# Shaping a minibinder against the putative N-acetyltransferase YjcF

The surface this binder covers is a stretch of helices and adjoining loops on YjcF, a putative N-acetyltransferase from the Terrabacteria group. Aliphatic and aromatic side chains lie there among lysines and acidic residues. The binder is a helical miniprotein of 66 residues.

Target sequence: MKVVVAVNKKEIIDNFLVRGKVFVIGQEIDYEIEFDGLDNDCTLFTAYIDEIPVGAARLYKNKVGRVATLVKYRKQGVASELMSFIEEHAKEIGLTELILNAQLYVKDFYEHLGYIPVGDIFQEAEIDHIKMKKEL

Starting binder: NFVLYADALLDILYELYKEKGSSKEEIREIIDKMVEADVERAGPENFTDEEIEKIKEERRKKYGLN

Predicted structure:
Amino acid sequence: MKVVVAVNKKEIIDNFLVRGKVFVIGQEIDYEIEFDGLDNDCTLFTAYIDEIPVGAARLYKNKVGRVATLVKYRKQGVASELMSFIEEHAKEIGLTELILNAQLYVKDFYEHLGYIPVGDIFQEAEIDHIKMKKEL
Amino acid sequence: NFVLYADALLDILYELYKEKGSSKEEIREIIDKMVEADVERAGPENFTDEEIEKIKEERRKKYGLN
Repeated sequence: MKVVVAVNKKEIIDNFLVRGKVFVIGQEIDYEIEFDGLDNDCTLFTAYIDEIPVGAARLYKNKVGRVATLVKYRKQGVASELMSFIEEHAKEIGLTELILNAQLYVKDFYEHLGYIPVGDIFQEAEIDHIKMKKEL
Repeated sequence: NFVLYADALLDILYELYKEKGSSKEEIREIIDKMVEADVERAGPENFTDEEIEKIKEERRKKYGLN
């Protein structure tokens, strides 16, 4: 498995393809909600297995979001490898903390990675979320 | 840059909706809405209606959706 910062056209297309498949098609999220115009200001991360794009995430300042794994590649450590790579990248650029808004059903996954819930449950796109943070 | 991301997104959504079995008319409407969203982000006062329609026509032509 390989995770990269997406810097060329192929890597960026692969990032958007994984997110489009998971969120827009798979979860029926409106494309303008998923692709909100902030990607130009983000660092994008794309994960590959055997040259196949299987995972994606983005980092906006210190906020991790858009964490996605293709359904047929789930439970193979893709999201864990994405988060590990992002955390190392964040340390390299001088960040001391990462935050994210986890959908409530994946809260335990992020807790296992050392994220701590902060604040109350809230709705975003009609899905329950909880803000979480990790000191680096 | 922004232009690179916009082109990449158009290519991806066209293929995804085509694979889903969306009609040409449905895909054309999605592309038109993407143009409107891009114009809104860039400042709609910076575009004439004619310029917006030209952008829509060029994007439709790219995917054979005229």

All structures and outcomes here are computer predictions, and none has been measured. Each mutant is built on the template, meaning the best design so far, and compared with it.

## Leu4Met

Problem: What happens when the binder's Leu4, early in helix 1, becomes methionine?

Solution: Predicted binding is unchanged, and the template stays. Leucine rests against the target's Lys9 and Ile12, whereas the more flexible methionine finds no stable partner. That packing seems to contribute little.

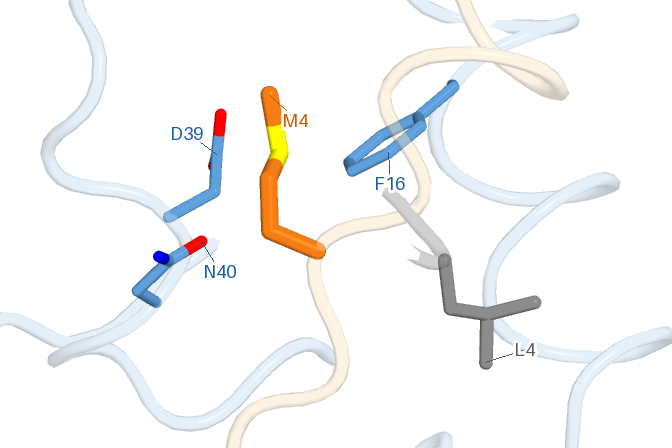
Leu4Met with the old binder overlaid on the new pose, showing the old side chain in gray, the new in orange, and target residues Phe16, Asp39 and Asn40 in blue. These views use one predicted model apiece and draw its polar contacts as dashes; the text goes by what most predictions agree on, which may be fewer bonds.

## Leu4Val

Problem: How does a shorter side chain, Leu4Val, fare at the same position?

Solution: It ranks about the same and is not kept. Valine still reaches the target's Lys9 but loses Ile12. Elsewhere, binder Lys33 forms a salt bridge with target Glu32, with no net benefit.

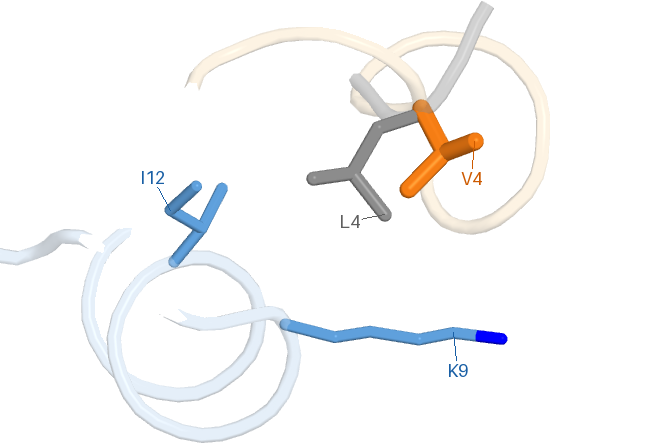
Leu4Val beside the target's Lys9 and Ile12.

## Arg41Glu

Problem: Does reversing a charge in binder helix 2, with Arg41Glu, alter the prediction?

Solution: Predicted binding holds level, so arginine stays. It lies against Gly37 in an acidic target loop, where glutamate makes no lasting contact. Binder Met34 also loses its packing on target Tyr31. Neither contact appears essential here.

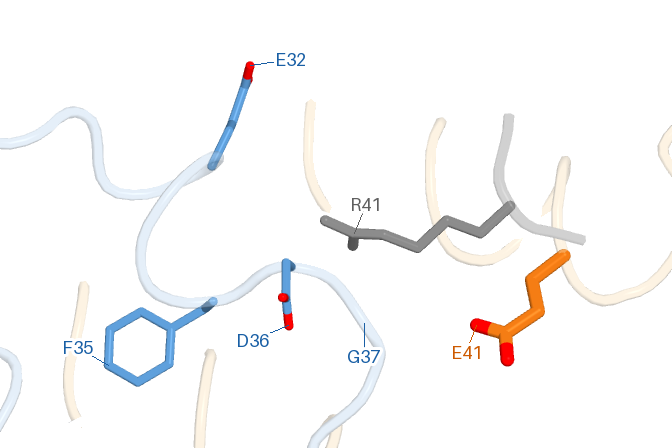
Arg41Glu near the target's Glu32, Phe35, Asp36 and Gly37.

## Phe2Lys and Leu4Val

Problem: What follows from pairing Phe2Lys with Leu4Val at the start of helix 1?

Solution: By the model, this mutant is about as likely to bind as the template, which remains. Lysine touches the target's Asn40 as phenylalanine does, though the backbone hydrogen bond is gone. Valine this time reaches both Lys9 and Ile12 on the target. This end of the helix seems permissive.

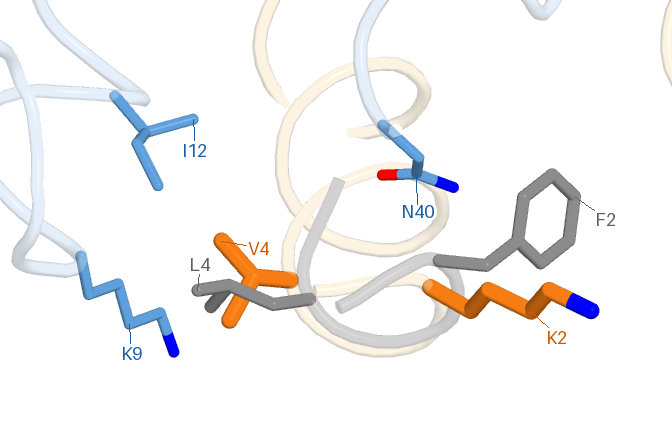
Phe2Lys and Leu4Val with the target's Lys9, Ile12 and Asn40.

## Arg41Phe

Problem: What does an aromatic ring do in place of the binder's arginine, in Arg41Phe?

Solution: The ranking hardly moves, and the mutation is dropped. Phenylalanine gives up the contact with target Gly37 and finds no replacement along this largely polar loop. Binder Ile12 gains packing on target Phe35, and the Lys33 bridge to target Glu32 reappears, without an overall gain.

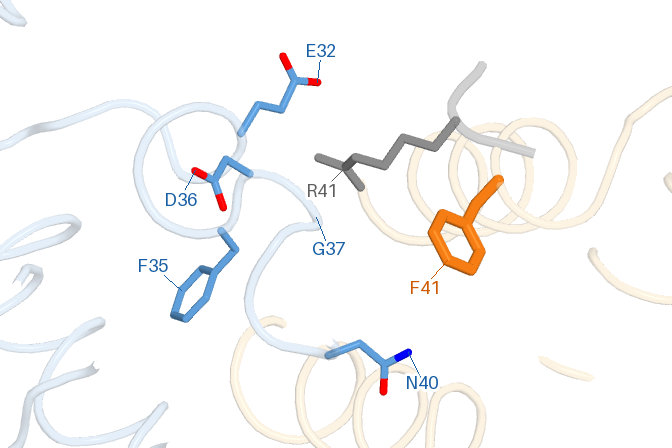
Arg41Phe alongside the target's Phe35, Asp36, Gly37 and Asn40.

## Tyr17Phe

Problem: Tyr17Phe removes a hydroxyl group from binder helix 1. What is the effect?

Solution: Predicted binding is improved, and this mutant becomes the template. Tyrosine only grazes the target's Val24, Ile25 and Tyr31, while phenylalanine settles against Val24 and Tyr31. A hydroxyl is costly to bury without a partner, so the bare ring probably suits this hydrophobic patch better.

Binder Phe2 also loses its packing on target Asn40, and Lys33 bridges to target Glu32. That bridge has appeared in neutral mutants too, so it is an unlikely explanation by itself.

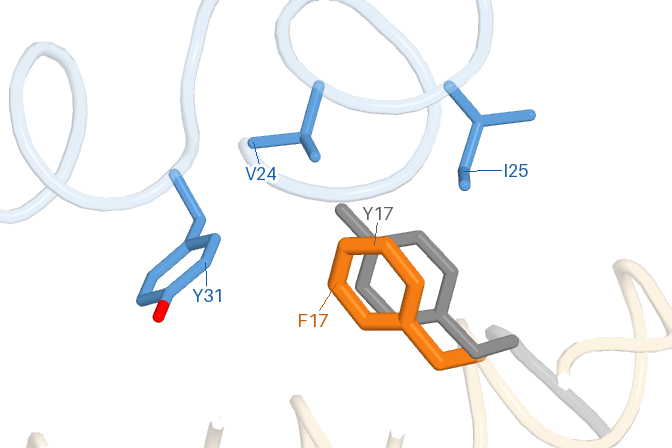
Tyr17Phe with the target's Val24, Ile25 and Tyr31.

## Leu16Met

Problem: One residue earlier in the binder, what comes of Leu16Met?

Solution: Predicted binding is weaker, and leucine is retained. In the template it sits against the target's Gly20 and Ile25. Glycine, having no side chain, leaves a hollow on a helix that a branched leucine may fill better than a slender methionine. The mutant cannot be placed reliably, so this remains an inference.

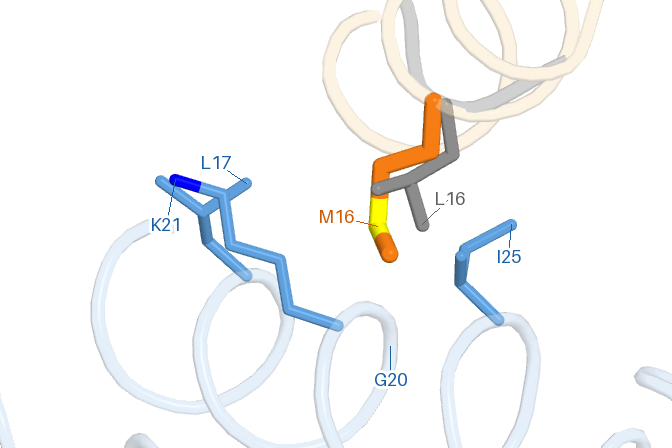
Leu16Met overlaid on the template's pose, near the target's Leu17, Gly20, Lys21 and Ile25.

## Tyr5Ala and Ile12Leu

Problem: How does helix 1 respond to Tyr5Ala together with Ile12Leu?

Solution: The pair ranks far worse and is discarded. In the template, binder Tyr5 spreads across the target's Ile12, Phe16, Asp39, Asn40 and Leu44, while binder Ile12 meets target Ile13, Phe16 and Leu17. The model gives the mutant no dependable pose. Removing so broad a ring is a plausible cause, but leucine's different branching could also matter.

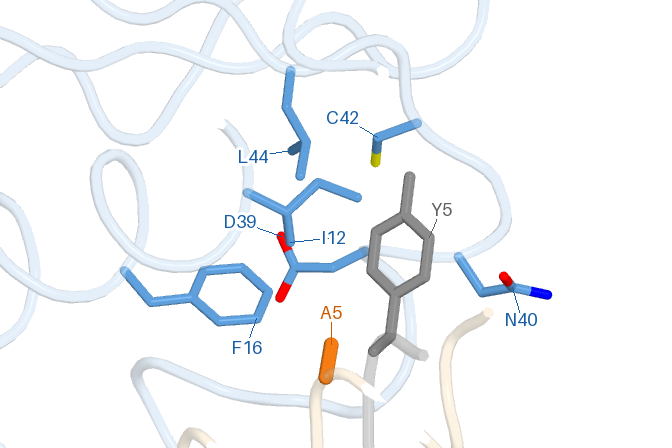
Tyr5Ala amid the target's Ile12, Phe16, Asp39, Asn40 and Leu44.

## Leu9Trp and Arg41Gly

Problem: What if Leu9Trp in helix 1 is combined with Arg41Gly in helix 2?

Solution: Predicted binding is sharply reduced, with no trustworthy pose, and the template stands. Binder Leu9 fits against the target's Phe16 and Phe35, where tryptophan may be too bulky. Arg41's contact with target Gly37 has been dispensable before, which points toward the tryptophan, although glycine could also loosen helix 2.

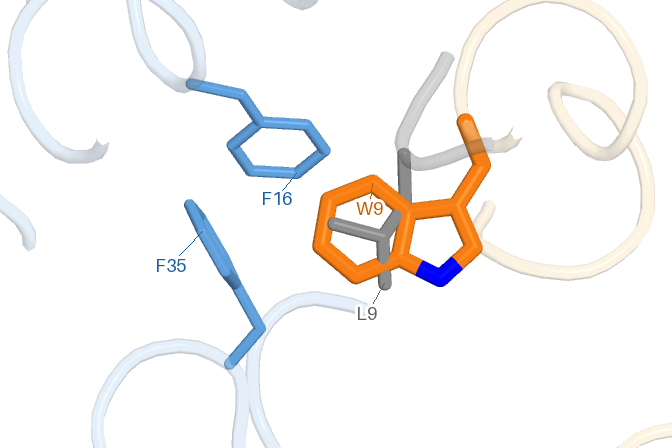
Leu9Trp beside the target's Phe16 and Phe35.

## Tyr5Phe

Problem: Does the binder's Tyr5 need its hydroxyl, which Tyr5Phe removes?

Solution: Predicted binding is essentially the same without it, and the template keeps tyrosine. Phenylalanine covers the same target residues: Ile12, Phe16, Asp39, Asn40 and Leu44. The ring, then, seems to supply the packing.

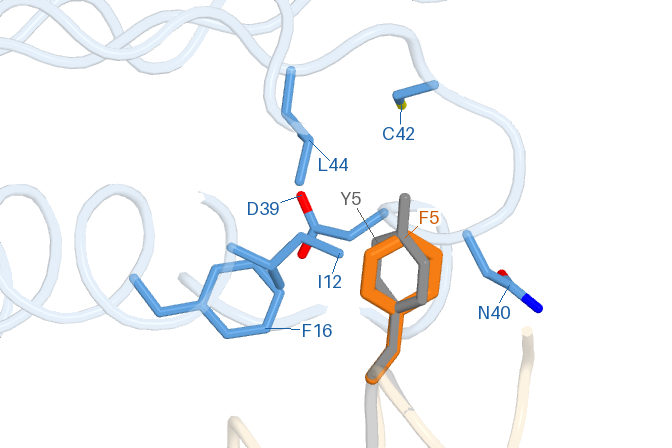
Tyr5Phe among the target's Ile12, Phe16, Asp39, Asn40 and Leu44.

## Leu9Met

Problem: How does binder position 9 take Leu9Met on its own?

Solution: The mutant ranks level with the template and is set aside. Methionine preserves leucine's contacts with target Phe16 and Phe35. A hydrophobic side chain of similar volume appears sufficient here, although the same exchange lowers predicted binding at position 16.

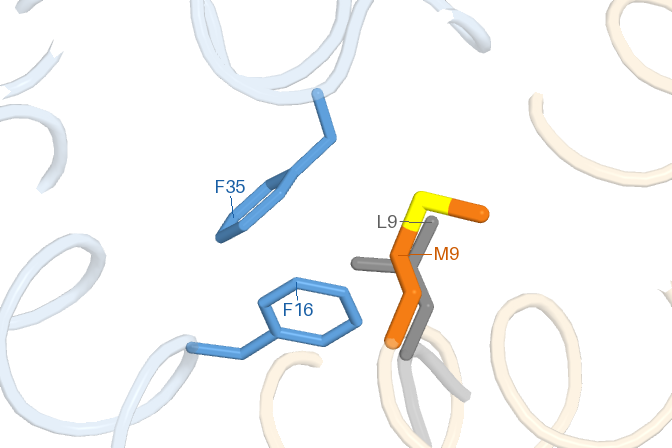
Leu9Met against the target's Phe16 and Phe35.

## Ile12Ala

Problem: What results from trimming a side chain in the middle of binder helix 1, with Ile12Ala?

Solution: The mutation is predicted to boost binding greatly, giving a new template. Isoleucine touches the target's Ile13, Phe16 and Leu17, and alanine keeps Phe16 and Leu17.

Contacts shift all along the helix. Binder Ala8 moves from target Ile13 to target Ile12, binder Asp11 gains target Ile13, and binder Lys20 reaches target Ile25. Meanwhile binder Tyr5 loses target Phe16, and binder Phe17 loses target Val24. Isoleucine may have propped the two helices apart, with the small, helix-favoring alanine letting them nest more closely.

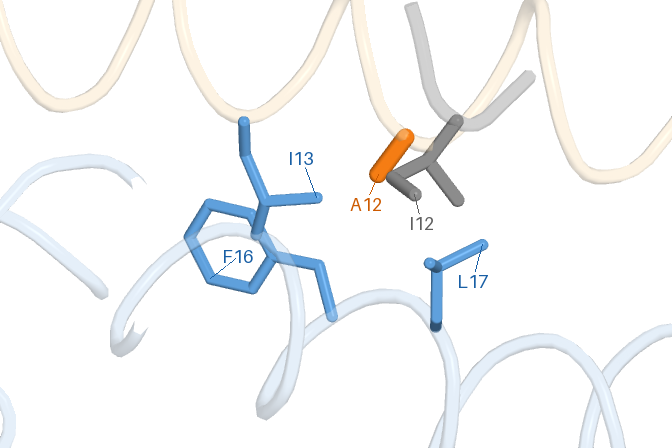
Ile12Ala facing the target's Ile13, Phe16 and Leu17.

## Leu16Phe and Arg41Leu

Problem: Where do Leu16Phe and Arg41Leu together leave the binder?

Solution: It is far less likely to bind, by the model, so neither is carried forward. Template Leu16 now nestles among the target's Gly20, Lys21, Val24 and Ile25, while Arg41 touches target Gly37 and hydrogen-bonds to the backbone of Asp36. The mutant's pose is too uncertain to read. Given the methionine result, a poor fit at position 16 is plausible, but the lost arginine may share the blame.

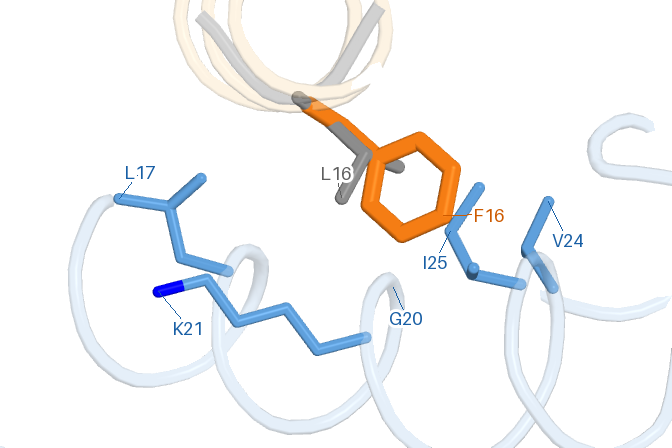
Leu16Phe overlaid on the template's pose, by the target's Gly20, Lys21, Val24 and Ile25.

## Tyr5Phe on the Ala12 template

Problem: With alanine at binder position 12, does Tyr5Phe behave differently?

Solution: Again predicted binding is unchanged, and tyrosine remains. Both rings lie on the target's Ile12, Asp39, Asn40 and Leu44, so the hydroxyl looks optional in either setting.

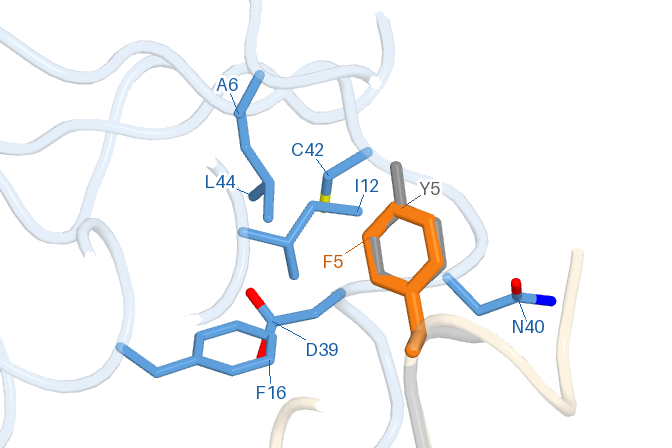
Tyr5Phe with the target's Ile12, Asp39, Asn40 and Leu44.

## Asp7Glu and Arg41Lys

Problem: What do two charge-preserving mutations in the binder, Asp7Glu and Arg41Lys, achieve?

Solution: The mutant ranks about the same and is not adopted. Aspartate scarcely reaches the target's Lys9, while the longer glutamate forms a salt bridge with it. Lysine trades arginine's contacts for a hydrogen bond to the backbone of target Gly37 and a salt bridge with target Asp41. Such pairs may gain little over their interactions with water.

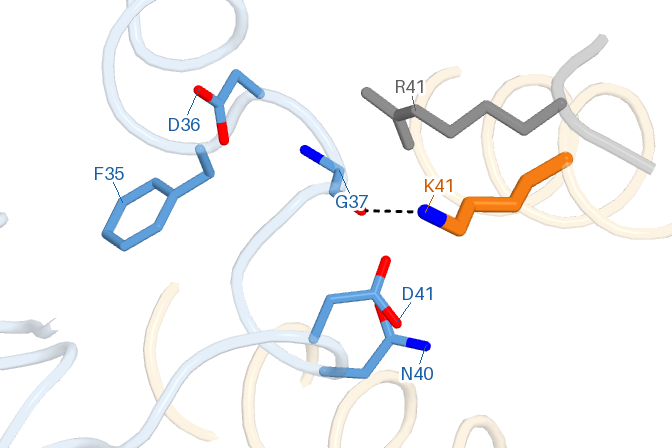
Arg41Lys near the target's Asp36, Gly37, Asn40 and Asp41.

## Asp11Gly

Problem: What is the consequence of Asp11Gly in binder helix 1?

Solution: It is predicted to diminish binding, so aspartate stays. Asp11 forms a salt bridge with the target's Lys9 and leans on Ile13, and glycine does neither. Binder Asp7 takes over the bridge without making up the loss. The missing packing, or glycine's tendency to destabilize helices, may therefore matter as much as charge.

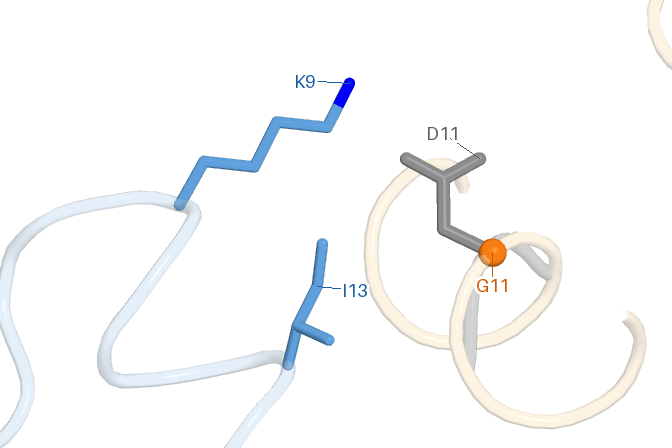
Asp11Gly opposite the target's Lys9 and Ile13.

## Lys33Arg and Asp38Asn

Problem: How do Lys33Arg and Asp38Asn, both in binder helix 2, affect the prediction?

Solution: Predicted binding is stronger, and both enter the template. Lysine merely rests against the target's Glu32, whereas arginine adds a salt bridge. Position 38 has no persistent target contact before or after, though removing its negative charge may ease the approach to the acidic loop. Binder Arg41 also gains a hydrogen bond to the backbone of target Phe35 and packing on Asp36. Neither mutation is tested alone, so the credit cannot be divided.

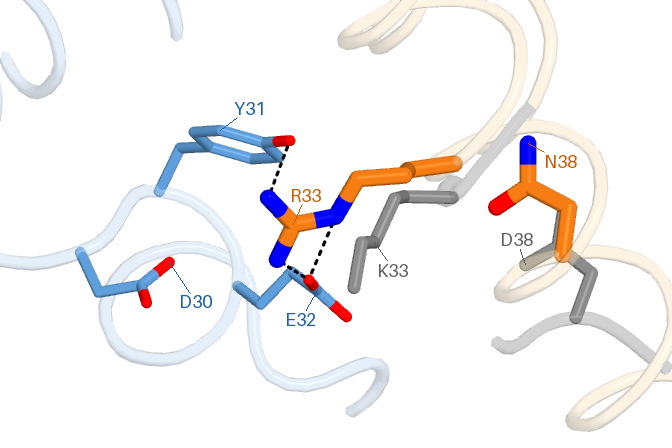
Lys33Arg and Asp38Asn with the target's Asp30, Tyr31 and Glu32.

## What this target wants

The best design carries Ile12Ala, Tyr17Phe, Lys33Arg and Asp38Asn. It ranks far better than the starting binder, and its interface is predicted with confidence.

Final binder: NFVLYADALLDALYELFKEKGSSKEEIREIIDRMVEANVERAGPENFTDEEIEKIKEERRKKYGLN

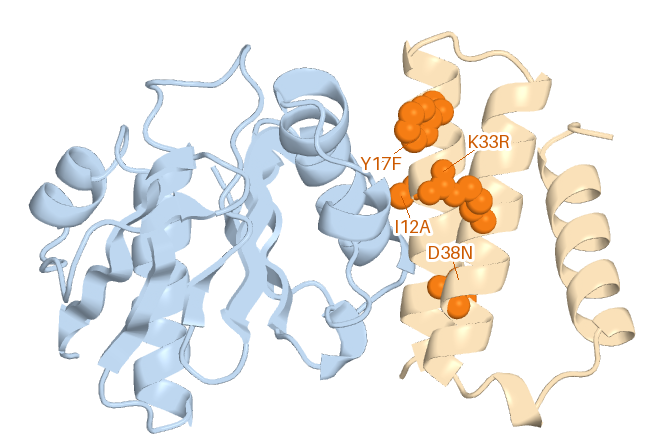
The final complex, with the target in pale blue, the binder in pale orange and the changed side chains as orange spheres.

The predictions favor a closely fitted hydrophobic face on binder helix 1. They support an aromatic ring at position 5, over target Ile12 and Leu44, and leucine or methionine at 9, against target Phe16 and Phe35. Position 12 does best as a small alanine facing target Phe16 and Leu17. Leucine is preferred at 16, over target Gly20, and phenylalanine at 17, beside target Ile25 and Tyr31.

Around that core, the model favors aspartate over glycine at binder position 11, near target Lys9 and Ile13. It also favors Arg33, paired with target Glu32, in combination with a neutral Asn38. Binder positions 2, 4, 7 and 41 tolerate several substitutions, and an added salt bridge does not guarantee a better prediction.

The model disfavors isoleucine at binder position 12, tyrosine at 17 and methionine at 16. Alanine at 5, tryptophan at 9 and phenylalanine at 16 also warrant caution, although each appears only in a double mutant.